The binder covers a long, mostly helical surface of the GrpE protein from Clostridia, where a strip of hydrophobic side chains runs between polar and charged residues. It is a 78-residue minibinder that lays two helices along this strip.

Target sequence: MKEYKERGDKMAENEKNENVEETKEVKEKNELQQKQQELDDLTDRYKRILAEFENHKKRSQKEREGLYNSILGDVVEVMLPILDNLENAAKVQTEDENYKKGIELVLKQFQDVLKSKGVEEIKTVGETFDPELHEAVSSVQDDTKGEKEIVQEYRKGYKLGHKVIRHSMVVVAN

Starting binder: MSEEERYLERIARELDEVLELIERALERIFREARGAEDREEDEEILREAYDEFEELLRRFRRLLKIIKRIVERKRRRR

Modelled complex:
């Protein structure tokens, strides 16, 4: 596909090259070494992902039960951006009733799947801001609201039992 | 192509890719765990866990099919 476009690496290689004839040979070797390093980095990243999964299976039985819930949380977390997009699709005004009914059905079924696994939405509007549950993206002053009261939700957060899968993004008063 | 259709096609593609990734990761985890287990009760626990994730993935696969049908109907202009 596309190579890296990093100025710093190329600048460092050029600064080391002082001899014209050796400079060409050194550049070719440096490019090969850089490609090998990229392959090694990708391989190492892949191996780390595999090792994380392997480590989960080797832990004690008590840790295995906690691992199950951790894997479930990870699976749900990667699904949440898709749920966000479905919610946005359901807000689109359209005269195509088949489209509207279909999206609403999918959204409801998606939400039902999460709920059946114990995944709950984090409560926001009307609640007091809690940094363990919410992420404040802005604040407003509103004399009719309590101290650090959440007044708007920008993005839904979710939790599984005591584990926060994703914080809610909110606007906080005062 | 309508903006609604393009948006929904993107959602379907993203869901398909995520489900495939999850399926591959789960199959690898449970295959290697089963091969390493010597105890009958540990094998039962792993089997139950795998069945739960497999059912979860089946439910999401059904959702993907529904989304693809909505996209297909809009493309045909019924």

All structures and binding outcomes here are computed, with no affinity measurements to support them. Each trial edits the best binder so far, the incumbent, and is compared with it.

## Trial 1: position 56

The edit is tyrosine in place of Leu56, a second-helix residue that lies against target Lys117. The predicted effect is strongly negative, and the edit is dropped. The variant cannot be placed with confidence, perhaps because the ring is too bulky for this site.

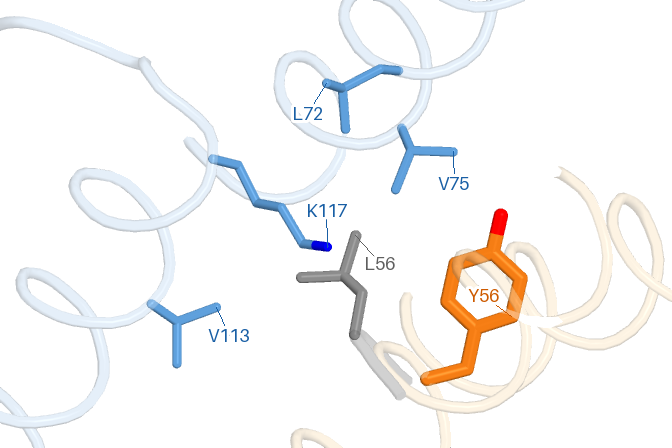
Tyrosine in place of Leu56, overlaid on the earlier pose near target Val113 and Lys117, with the old side chain gray, the new one orange and target residues blue. Here and below, any dashes link polar atoms that lie close in one sampled model; the text counts only contacts that most of the models share.

## Trial 2: position 56

Valine in place of Leu56 shortens the side chain that meets target Lys117. The result is a predicted loss, and leucine stays. Again no reliable binding mode emerges; valine may be too small to fill the space.

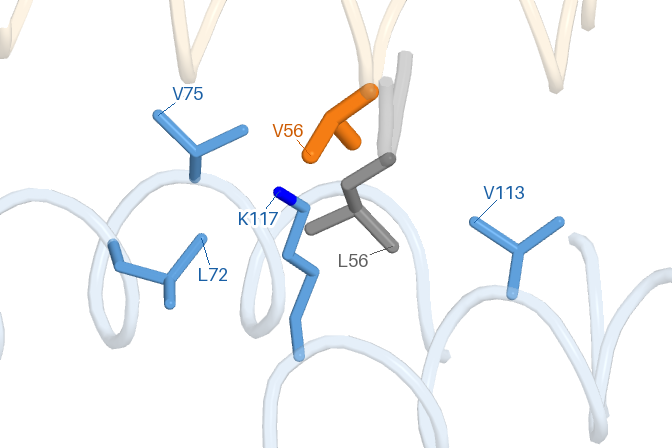
Valine in place of Leu56, with target Leu72, Val75, Val113 and Lys117.

## Trial 3: positions 21 and 43

Tyrosine in place of Leu21, on the first helix, is combined with arginine in place of Glu43, on the second. Neither original residue contacts the target consistently. The modelled interface improves, and both edits enter the incumbent. The new residues also lack persistent contacts, and binder Lys74 leaves target Tyr99, so the contacts neither explain the gain nor show which edit matters.

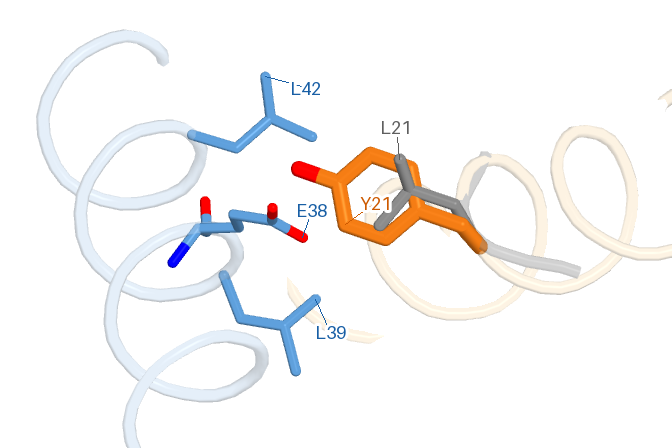
Tyrosine in place of Leu21, with the old binder overlaid on the new pose, near target Glu38, Leu39 and Leu42.

## Trial 4: position 4

Isoleucine in place of Glu4 alters a first-helix residue that touches target Val92 and Tyr99 and hydrogen-bonds to Thr94. A large predicted loss rules it out. Isoleucine touches all three but cannot form the hydrogen bond, and binder Lys74 loses its salt bridge to target Asp96. Despite contacts gained elsewhere, this loop appears to need polar partners.

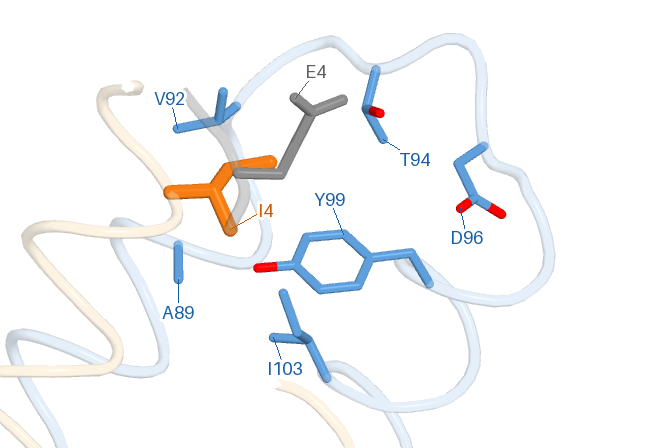
Isoleucine in place of Glu4, near target Val92, Thr94, Asp96 and Tyr99.

## Trial 5: position 46

The edit is valine in place of Leu46, which has no lasting target contact from its place on the second helix. The predicted effect is neutral, and the incumbent stands. Valine is likewise unengaged, suggesting that a smaller hydrophobic residue costs little here.

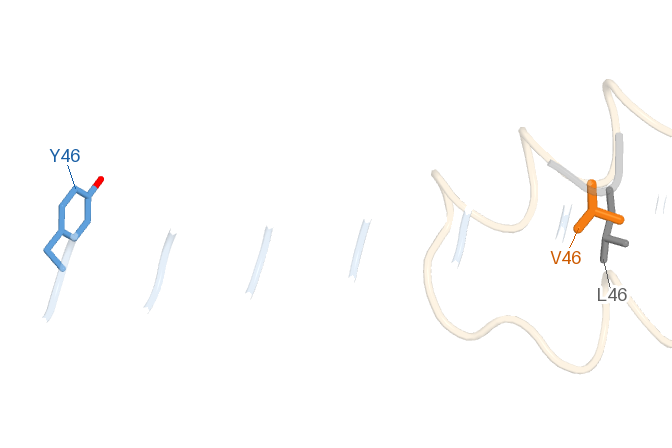
Valine in place of Leu46, with target Tyr46.

## Trial 6: position 53

Leucine in place of Phe53 removes a second-helix ring that nestles among target Tyr68, Ile71, Leu72 and Val75. The modelled interface deteriorates sharply, so phenylalanine remains. Leucine only grazes Ile71 and Val75, and probably cannot span this broad hydrophobic patch.

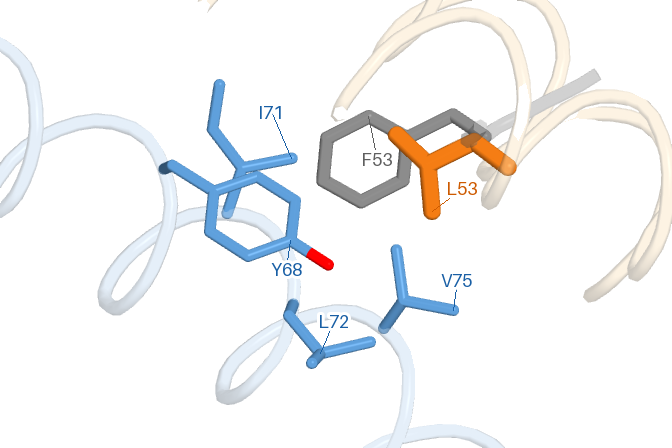
Leucine in place of Phe53, with target Tyr68, Ile71, Leu72 and Val75.

## Trial 7: position 56

Isoleucine in place of Leu56 moves the branch point of the side chain resting on target Lys117. This is computed to be favorable and is carried forward. Ile56 keeps that contact and adds target Val113. Binder Glu55 gains a salt bridge to target Lys117, while binder Glu52 loses its hydrogen bond to target Tyr68. Given the tyrosine and valine results, the site seems to suit leucine's volume, with isoleucine's shape fitting better.

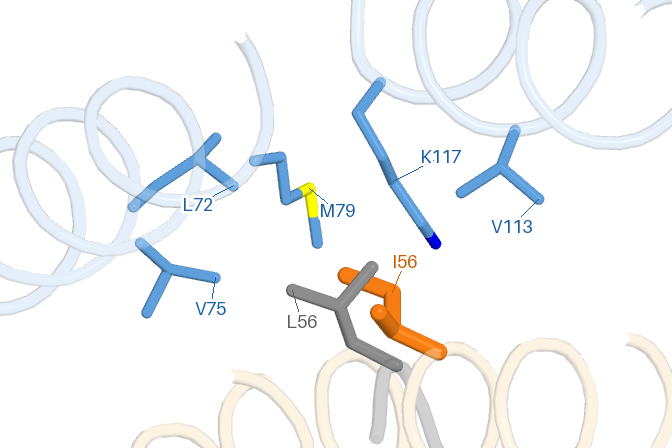
Isoleucine in place of Leu56, near target Met79, Val113 and Lys117.

## Trial 8: position 53

Lysine in place of Phe53 brings a charge to the patch formed by target Tyr68, Ile71, Leu72 and Val75. The predicted loss is large, and the edit is discarded. No dependable pose is found, plausibly because lysine lacks the ring's packing surface and its charge is costly to bury.

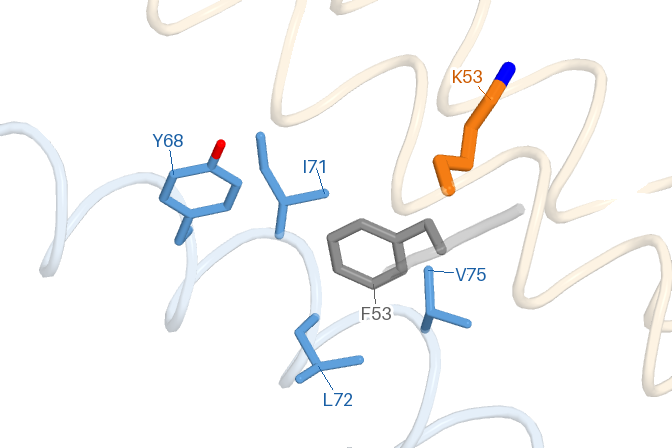
Lysine in place of Phe53, with target Tyr68, Ile71, Leu72 and Val75.

## Trial 9: position 63

The edit is glutamine in place of Leu63, which reaches from the second helix to target Val106, Gln109 and Phe110. It is computed to be highly unfavorable and is not kept. Glutamine meets the same three residues, but its amide is probably ill suited to the nonpolar valine and phenylalanine. Binder Asp42 and Glu55 also lose their polar links to target Ser60 and Lys117, respectively.

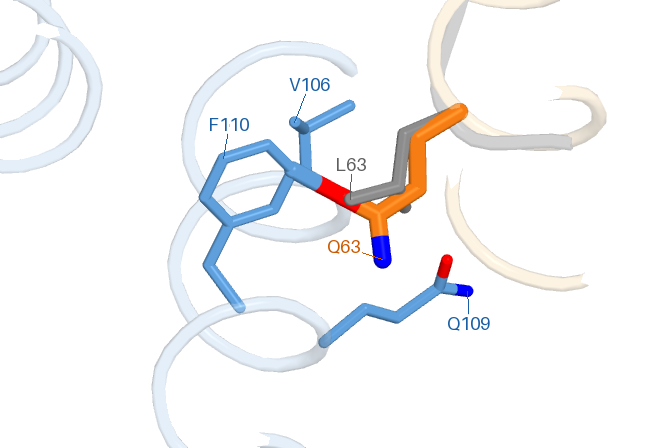
Glutamine in place of Leu63, with target Val106, Gln109 and Phe110.

## Trial 10: positions 7 and 53

Alanine in place of Tyr7 accompanies tyrosine in place of Phe53. Tyr7, on the first helix, covers target Asn88, Ala89 and Val92; Phe53 occupies the patch from target Tyr68 to Val75. The predicted effect is strongly negative, and neither edit is retained. The pose moves and Ala7 makes no regular contact, while Tyr53 keeps the ring's partners and hydrogen-bonds to the backbone of target Tyr68 and Leu72. Lost packing at position 7 is a plausible cause, but the two edits cannot be separated.

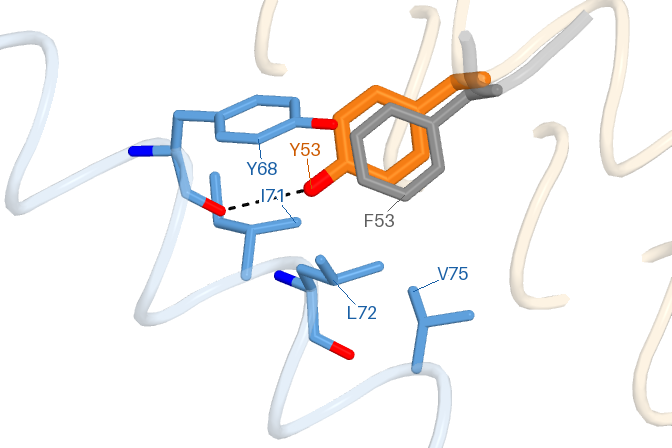
Tyrosine in place of Phe53, with target Tyr68, Ile71, Leu72 and Val75.

## Trial 11: position 21

Glutamine in place of Tyr21 replaces a ring that, in the present incumbent, lies across target Asp74, Val75 and Val78. The modelled interface deteriorates greatly, and tyrosine stays. Gln21 holds none of these contacts, the binder shifts, and its Glu3 and Tyr7 leave target Val92. The ring may help keep the first helix aligned.

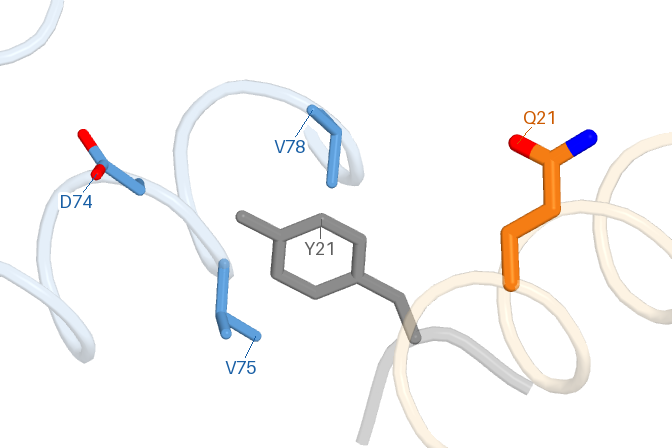
Glutamine in place of Tyr21, with target Asp74, Val75 and Val78.

## Trial 12: positions 10 and 59

This trial pairs asparagine in place of Arg10 with tyrosine in place of Arg59. Arg10, on the first helix, touches target Asn85, and Arg59, on the second, touches target Val113. The outcome is a large predicted loss, so both arginines remain. Asn10 disengages, while Tyr59 keeps target Val113 and adds packing and a backbone hydrogen bond at Gln109. The pose shifts and several first-helix contacts disappear; either edit could be responsible.

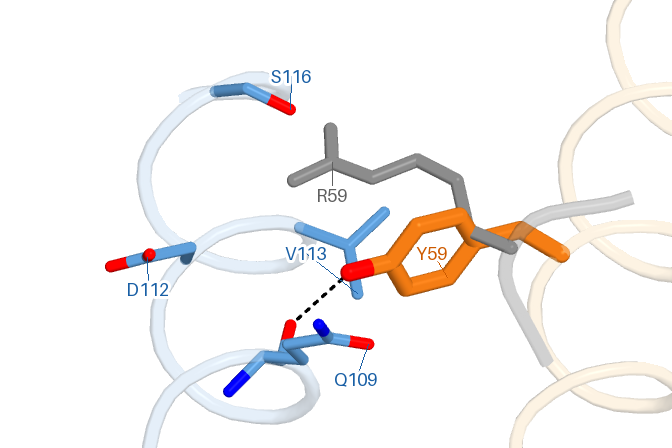
Tyrosine in place of Arg59, with target Gln109, Asp112, Val113 and Ser116.

## Trial 13: position 42

Leucine in place of Asp42 removes a second-helix carboxylate that hydrogen-bonds to target Ser60. The edit is computed to be very unfavorable and is set aside. The binder repositions, with Leu42 on the target's Phe53, and loses contacts with target Met79, Ile82 and Val92. A hydrophobic residue here may encourage a competing, poorer placement.

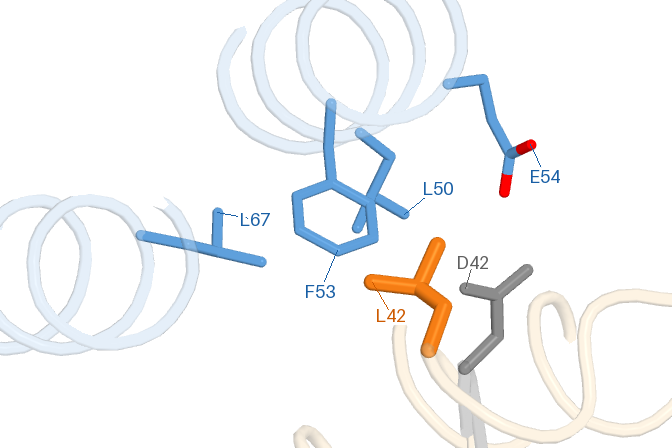
Leucine in place of Asp42, with the old binder overlaid on the new pose, near target Leu50, Phe53, Glu54 and Leu67.

## Trial 14: position 46

The edit is glutamate in place of Leu46, which now brushes target Arg64. The modelled interface deteriorates, and leucine is kept. Glutamate forms no salt bridge with that arginine and only skims target Tyr68, while binder Asp42 loses its bond to target Ser60. Since valine is tolerated, hydrophobic character may matter more here than size.

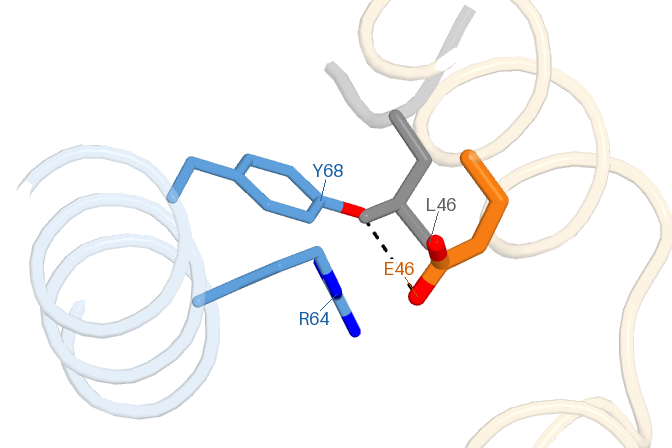
Glutamate in place of Leu46, with target Arg64 and Tyr68.

## Trial 15: position 3

Asparagine in place of Glu3 shortens and neutralizes a first-helix side chain that leans on target Val92. The predicted effect is negative, leaving the incumbent unchanged. Asn3 has no stable contact, possibly because it lacks the reach or supports the helix less well. Binder Glu32 and Asp42 also lose distant contacts, for no evident reason.

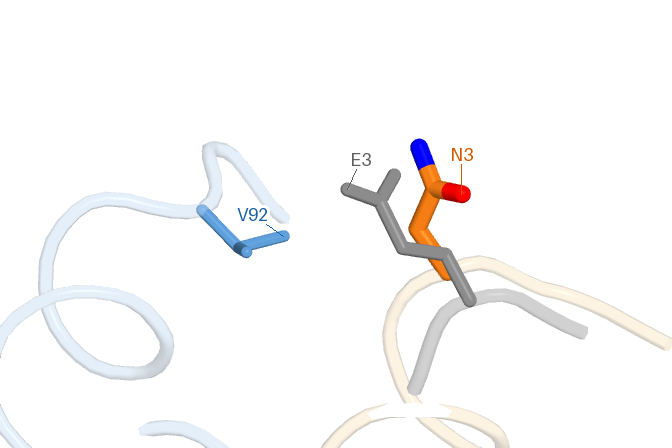
Asparagine in place of Glu3, with target Val92.

## Trial 16: position 25

Glycine in place of Ala25 deletes a first-helix methyl group in faint contact with target Ile71 and Val75. A large predicted loss follows, and alanine remains. The pose changes, leaving Gly25 marginally touching target Tyr46 and pulling binder Glu3 and Tyr7 off target Val92. Glycine's flexibility may weaken the helix, which could matter more than the lost contact.

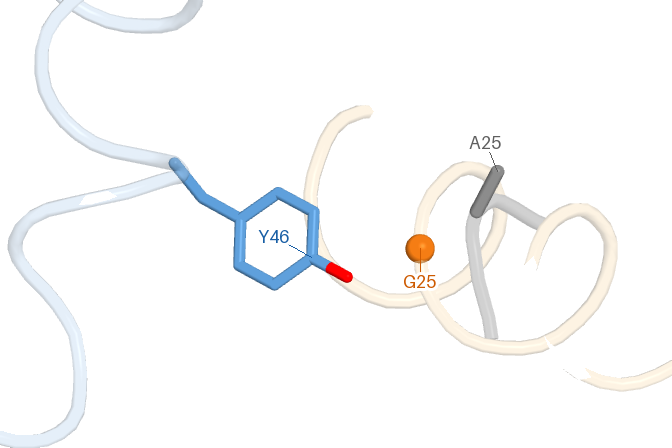
Glycine in place of Ala25, with the old binder overlaid on the new pose, near target Tyr46.

## Trial 17: position 60

Leucine in place of Phe60 reduces a second-helix side chain set against target Met79, Phe110 and Val113. The edit brings a predicted gain and joins the incumbent. Leu60 keeps Met79 and Phe110 but not Val113. Binder Tyr21 gains a hydrogen bond to target Asp74 while leaving Val78, and binder Val18 leaves target Met79. The smaller side chain may let the helices settle more comfortably, although the contacts do not establish this.

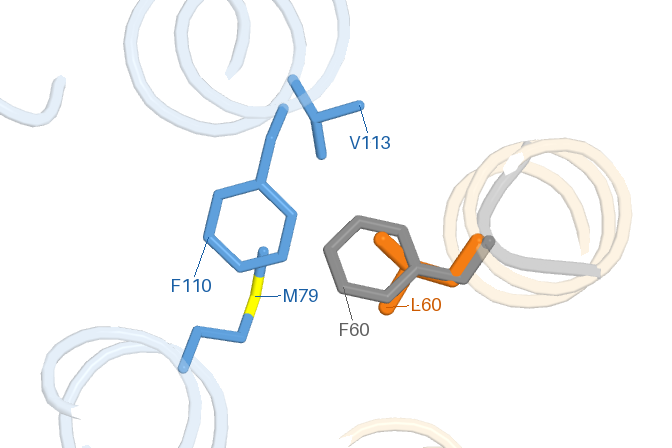
Leucine in place of Phe60, with target Met79, Phe110 and Val113.

## The resulting design

The best design carries Tyr21, Arg43, Ile56 and Leu60. Its interface is confidently modelled and represents a large predicted gain over the starting binder.

Final binder: MSEEERYLERIARELDEVLEYIERALERIFREARGAEDREEDREILREAYDEFEEILRRLRRLLKIIKRIVERKRRRR

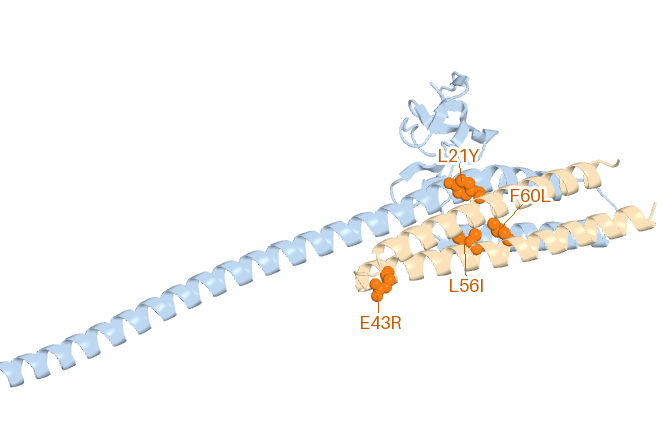
The final complex, with the target pale blue, the binder pale orange and side chains that differ from the start as orange spheres.

## What the target wants

The predictions favor a hydrophobic center with side chains sized to each site. On the binder's second helix, that means phenylalanine at 53 for target Tyr68, Ile71, Leu72 and Val75; isoleucine at 56 for target Val113 and Lys117; leucine at 60 for target Met79 and Phe110; and leucine at 63 for target Val106 and Phe110. On the first helix, tyrosine at 21 covers target Asp74 and Val75. Binder Leu8, Ile11, Leu15, Val18, Ile22, Ile66, Ile67 and Ile70 extend the modelled packing, though none is tested by an edit.

At the ends of the interface, the predictions favor keeping binder Glu3 beside target Val92, Glu4 bonded to target Thr94 and Asp42 bonded to target Ser60. They disfavor hydrophobic replacements at 4 and 42, glutamine at 21 or 63, lysine or leucine at 53, tyrosine or valine at 56, glutamate at 46 and glycine at 25. Across these positions, shape and polarity appear to matter more than simply touching more of the target.